Target, an acyl-CoA dehydrogenase family protein from Bacillaceae (possibly a single domain): DKKIENVVFNQIINDHLKPNIRQIDEKAYYPKEFLNAVGKAGFFSSNFLQMEDARCGELYIIEETAKFCMTSAFTLWCHLAALASFRLSNNPYINNHLLPFFESGDVLTGTGLS

Starting design, a 69-residue minibinder: DFFDEFVSEFERFLSRLSELDDDRGEREKKSIKKNLKDLLEVLDHFDPDSSFSRRLKKEIKSALKELSR

The site was a largely helical, hydrophobic surface running from target M70 through F74 and W77 to F86, bordered by acidic D25, E58 and E63. The binder's first two helices covered most of it, while the following loop and third helix reached toward target S85, L88 and I94. All structures and outcomes here were computed, and none was confirmed by experiment. Each candidate was built on, and compared with, the baseline, meaning the best design up to that point.

## Candidate 1: positions 16 and 31

R16→G/S31→M was expected to reduce affinity. In helix 2, M31 reached target A28 and T71, where serine had only grazed T71. In helix 1, however, glycine gave up the arginine's contact with target M70, and binder P48 lost its contacts with target S85, F86 and S89. Glycine also tends to weaken helices, which may have contributed.

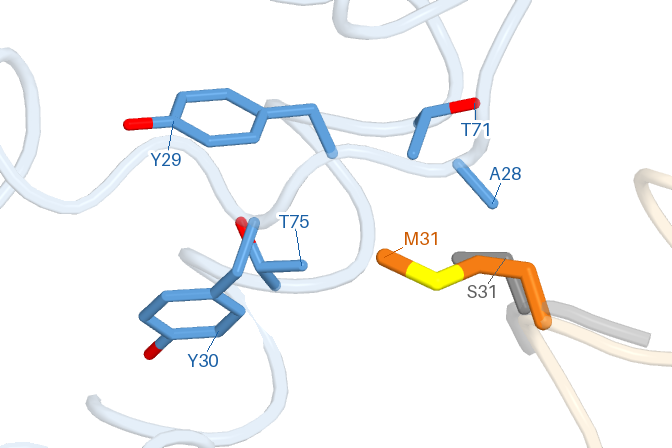
S31→M near target A28 and T71, with the old side chain gray, the new one orange and target residues blue. Each close-up shows one of several predicted models, with close polar atoms joined by dashes; some don't hold up in repeat predictions, and the text doesn't count them.

## Candidate 2: positions 5, 35 and 41

E5→K/N35→D/E41→N was strongly disfavored by the calculation. Binder N35 had rested against target F74 and hydrogen-bonded to T75, whereas E5 and E41 had made little or no contact. The candidate could not be placed reliably on the target, so no new contacts were available to explain the result.

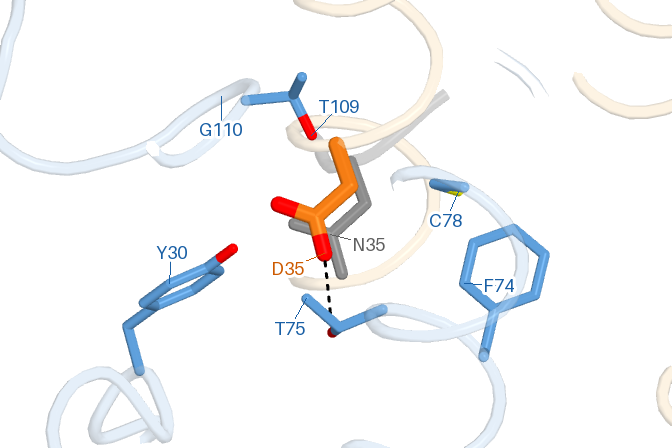
N35→D with target F74, T75 and C78.

## Candidate 3: positions 9, 45 and 48

E9→I/H45→K/P48→L was predicted to stabilize the complex and became the baseline. Isoleucine kept the glutamate's contacts with target L59 and I62 while removing a negative charge near target E63, which now formed a salt bridge with binder R12. K45 only brushed target S114. In the loop, L48 retained the proline's contacts with target S85 and F86, but not those with S89 and I94. Relief of charge repulsion was a plausible cause, although no substitution was tested alone.

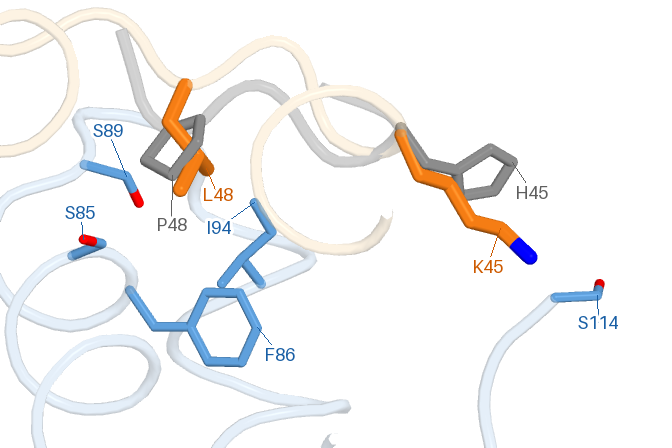
P48→L and H45→K with target S85, F86, I94 and S114.

## Candidate 4: positions 5, 28 and 52

The calculation disfavored E5→R/E28→L/F52→A. Binder position 5 traded a salt bridge with target R55 for one with E58, and L28 met target M70, removing an acid that had sat near D25. In helix 3, F52 had covered target A84, S85 and L88, but alanine scarcely reached L88. Losing that ring may have outweighed any benefit elsewhere.

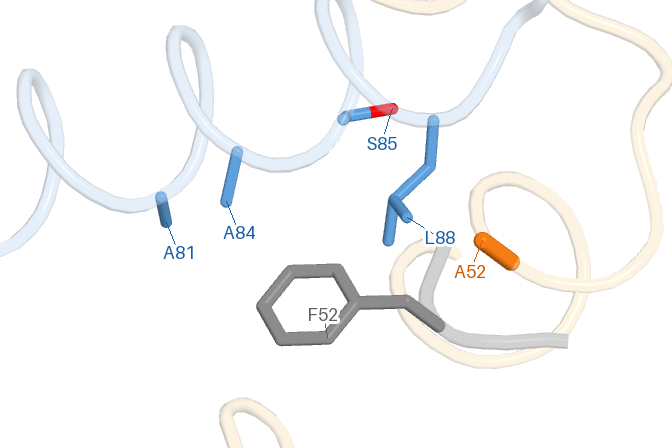
F52→A facing target A84, S85 and L88.

## Candidate 5: positions 46 and 48

F46→I/L48→M was expected to leave affinity essentially unchanged. In the binder's loop, I46 kept target I94 and L98 and exchanged F86 for L113, while M48 added S89 and I94 to the leucine's contacts. This patch seemed to accept different hydrophobic shapes. The baseline was kept, as after every tie.

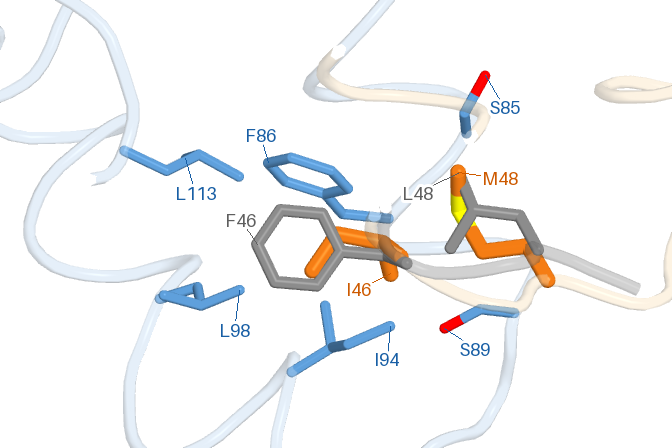
F46→I and L48→M among target F86, I94, L98 and L113.

## Candidate 6: positions 36 and 46

L36→Y/F46→I was predicted to destabilize the complex severely. Binder L36 had touched target F74; tyrosine also reached W77, which lost its contact with binder L56. I46 kept the phenylalanine's partners and added target L113. Since I46 had been tolerated in candidate 5, the likelier cause was a bulky, hydroxyl-bearing ring crowding the middle of the interface.

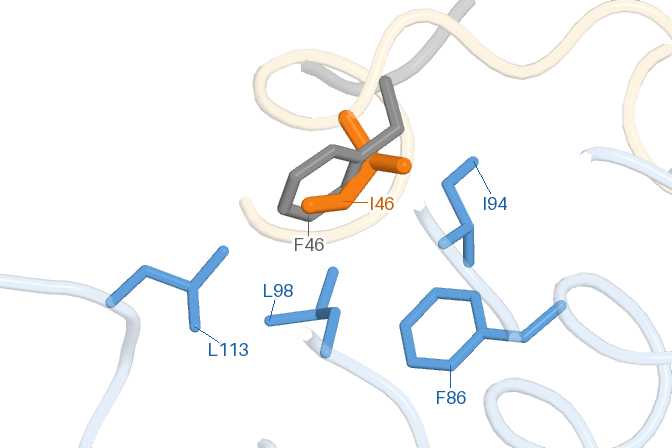
F46→I with target F86, I94, L98 and L113.

## Candidate 7: positions 5, 32 and 42

The calculation was indifferent to E5→K/I32→V/V42→T. K5 lost the salt bridge to target R55 but stayed against L59. In helix 2, the smaller V32 still reached target F74, and T42, shaped much like valine, kept F86 and L113 while releasing T109. Binder L39 picked up that contact, perhaps compensating.

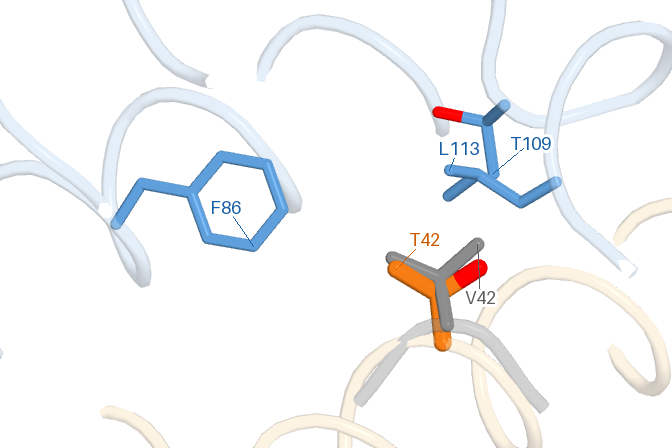
V42→T beside target F86, T109 and L113.

## Candidate 8: positions 5 and 48

With E5→N/L48→F, predicted stability hardly moved. N5 also gave up the salt bridge to target R55, suggesting that this pairing was dispensable. F48 extended to target S89 and I94, but binder F46 lost F86, so the larger ring may simply have redistributed the loop's contacts.

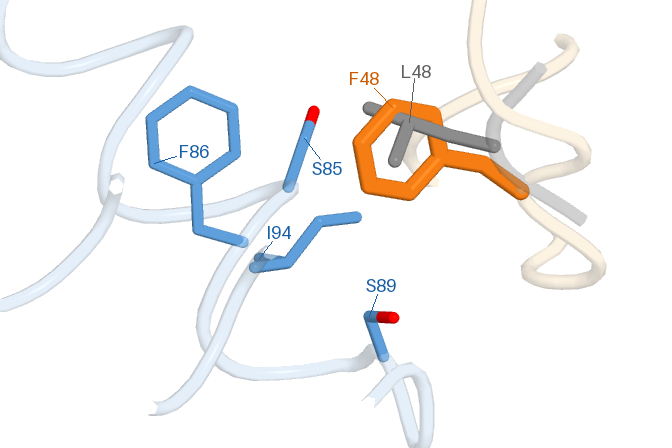
L48→F against target S85, F86, S89 and I94.

## Candidate 9: position 43

L43→M was neither favored nor disfavored. Both side chains made only glancing contact with target S85 from helix 2, so exchanging one hydrophobic residue for another altered little at the interface.

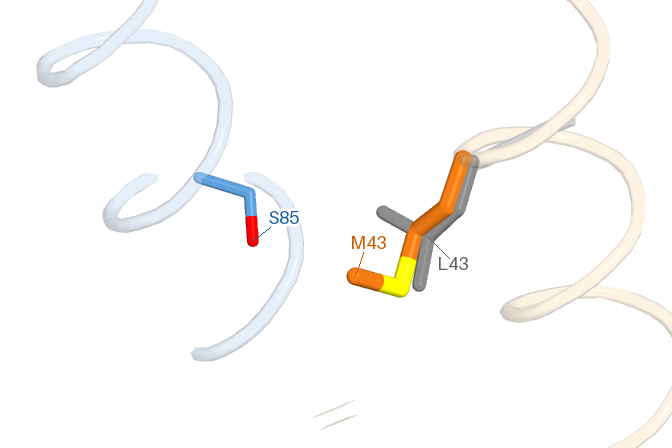
L43→M near target S85.

## Candidate 10: positions 10 and 48

No appreciable change in affinity was expected from F10→Y/L48→Y. Y10 kept target F74 but lost W77. Y48 hydrogen-bonded to target S85 and touched S89 and I94 instead of F86. Meanwhile, binder F2 took over target L80 and A81 from F6, so gains and losses may have balanced.

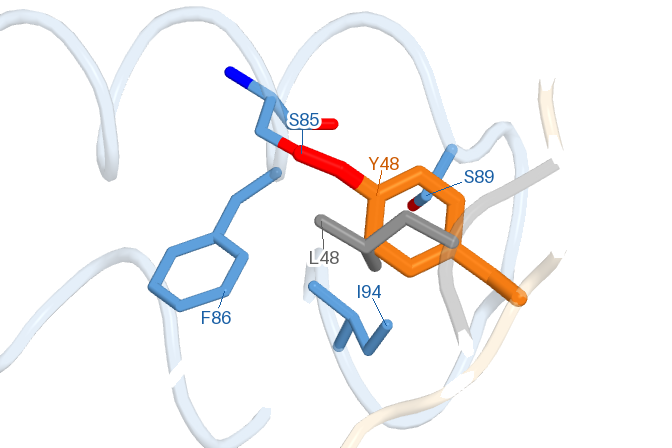
L48→Y with target S85, F86, S89 and I94.

## Candidate 11: position 45

K45→R left the modelled complex about as stable as the baseline. Arginine preserved the positive charge at the end of helix 2 and, like lysine, only skimmed target S114.

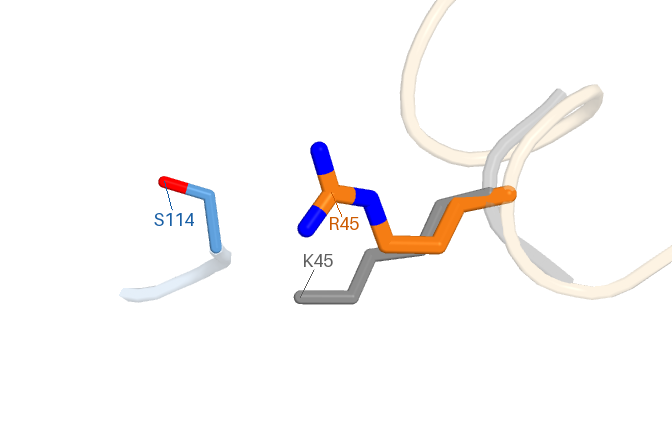
K45→R near target S114.

## Candidate 12: positions 10 and 35

F10→I/N35→D was expected to enhance affinity, and both substitutions were carried forward. The smaller I10 kept target W77 and released F74. D35 preserved the contact with target F74 and the hydrogen bond to T75, while lying more closely against T75. Binder I9 shifted from target L59 and I62 to W77, and binder E28 hydrogen-bonded to target T71. The helices may have settled into a better fit, though neither substitution could be credited alone. D35 had also appeared in candidate 2, so its effect could not be judged from that combination.

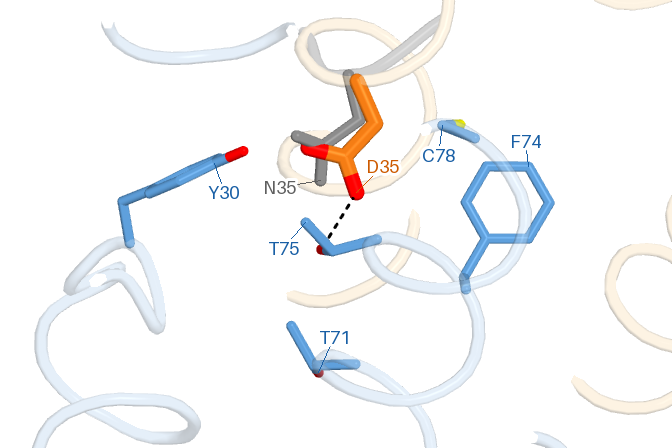
N35→D with target T71, F74 and T75.

## Candidate 13: position 50

S50→T was predicted to be neutral. This binder loop residue moved from target L88 to S89, an exchange of neighbors consistent with two small, similar side chains serving equally well.

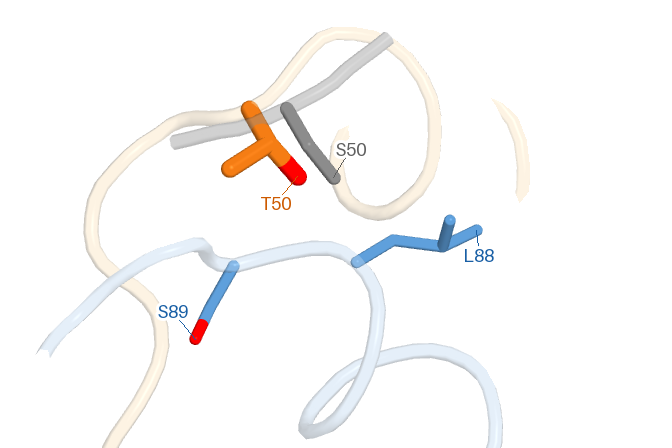
S50→T beside target L88 and S89.

## Candidate 14: position 6

The calculation favored F6→Q, which joined the baseline. Phenylalanine had lain against target W77, L80 and A81, with a backbone hydrogen bond to W77. Glutamine gave up that hydrophobic contact but hydrogen-bonded to both target E58 and W77. Binder F2, I9 and L39 also gained contacts with target A84, L59 and W77, respectively. As the only substitution, it accounted for the gain, probably because an amide can satisfy polar groups that a phenyl ring cannot.

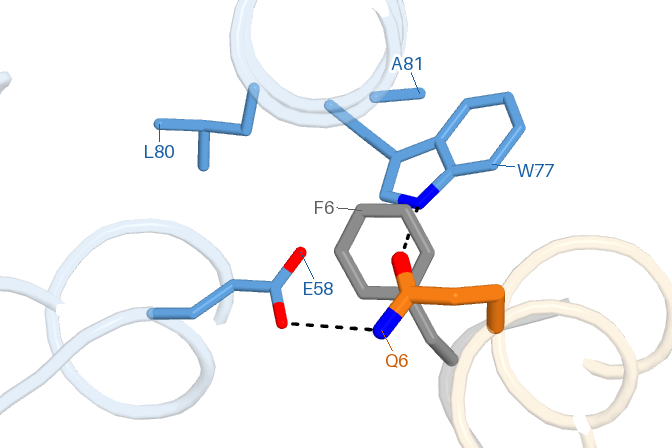
F6→Q among target E58, W77, L80 and A81.

## Candidate 15: positions 6 and 34

Q6→R/K34→L was expected to reduce affinity sharply. R6 formed a salt bridge with target E58 and had a backbone hydrogen bond to W77, but binder F2 lost target A84, I9 lost L59, and R12 lost its salt bridge with E63. L34 dropped the lysine's faint contact with target G110. The long arginine may have displaced helix 1, although a cost from L34 could not be excluded.

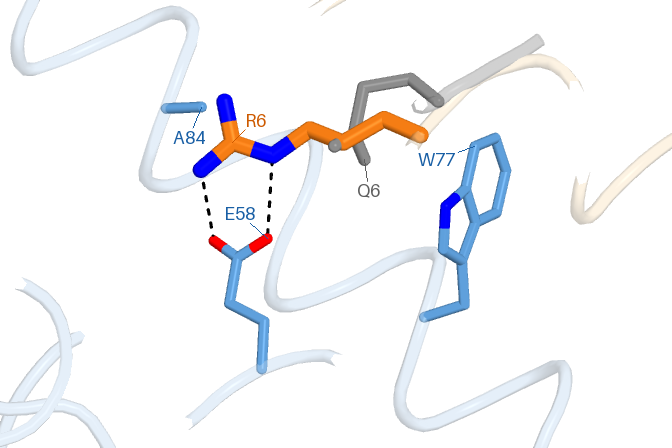
Q6→R with target E58, W77 and A84.

## Candidate 16: position 38

D38→R made no clear difference to predicted affinity. Either side chain rested against target G110 from helix 2, and the tolerated charge reversal suggested that charge mattered little there.

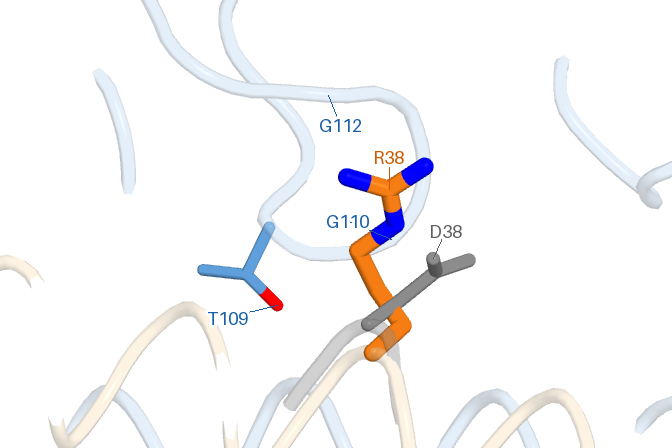
D38→R beside target T109 and G110.

## The resulting design

Candidate 14 was the best overall. It carried F6→Q/E9→I/F10→I/N35→D/H45→K/P48→L, had a confidently modelled interface, and was strongly favored over the starting design by the calculation.

Final sequence: DFFDEQVSIIERFLSRLSELDDDRGEREKKSIKKDLKDLLEVLDKFDLDSSFSRRLKKEIKSALKELSR

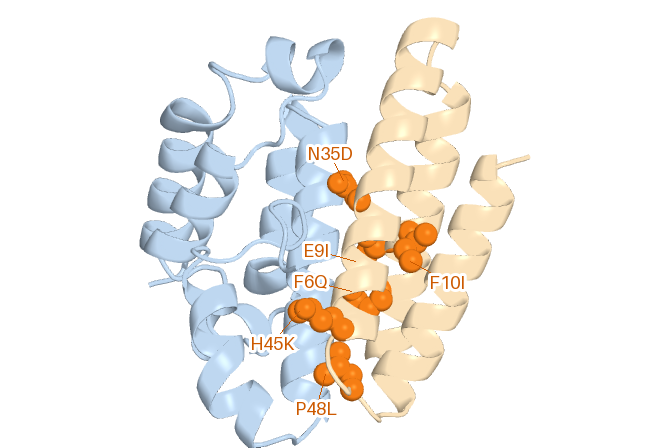
The final complex, with the target pale blue, the binder pale orange and side chains that differ from the start as orange spheres.

## What the predictions favored

The predictions favored hydrophobic coverage of target F74 and W77, supplied by binder I9, I10, F13, I32, L36, L39 and L56. Binder F52 covered target A84, S85 and L88, while V42, F46 and L48 met the patch around target F86. That patch was permissive, with leucine, methionine, phenylalanine and tyrosine at binder position 48 all appearing in comparable designs.

Polar side chains were preferred where they had partners: binder Q6 with target E58 and W77, R12 with E63, and D35 with T75. Glutamine at position 6 was the only gain traced to a single substitution. The changes tried alone at binder positions 38, 43, 45 and 50 offered little.

The predictions argued against an acid at binder position 9, glycine at 16, tyrosine at 36, alanine at 52, and arginine in place of Q6, though each warning came from combined substitutions. An added salt bridge or a larger side chain did not ensure better predicted affinity, particularly when neighboring contacts were lost.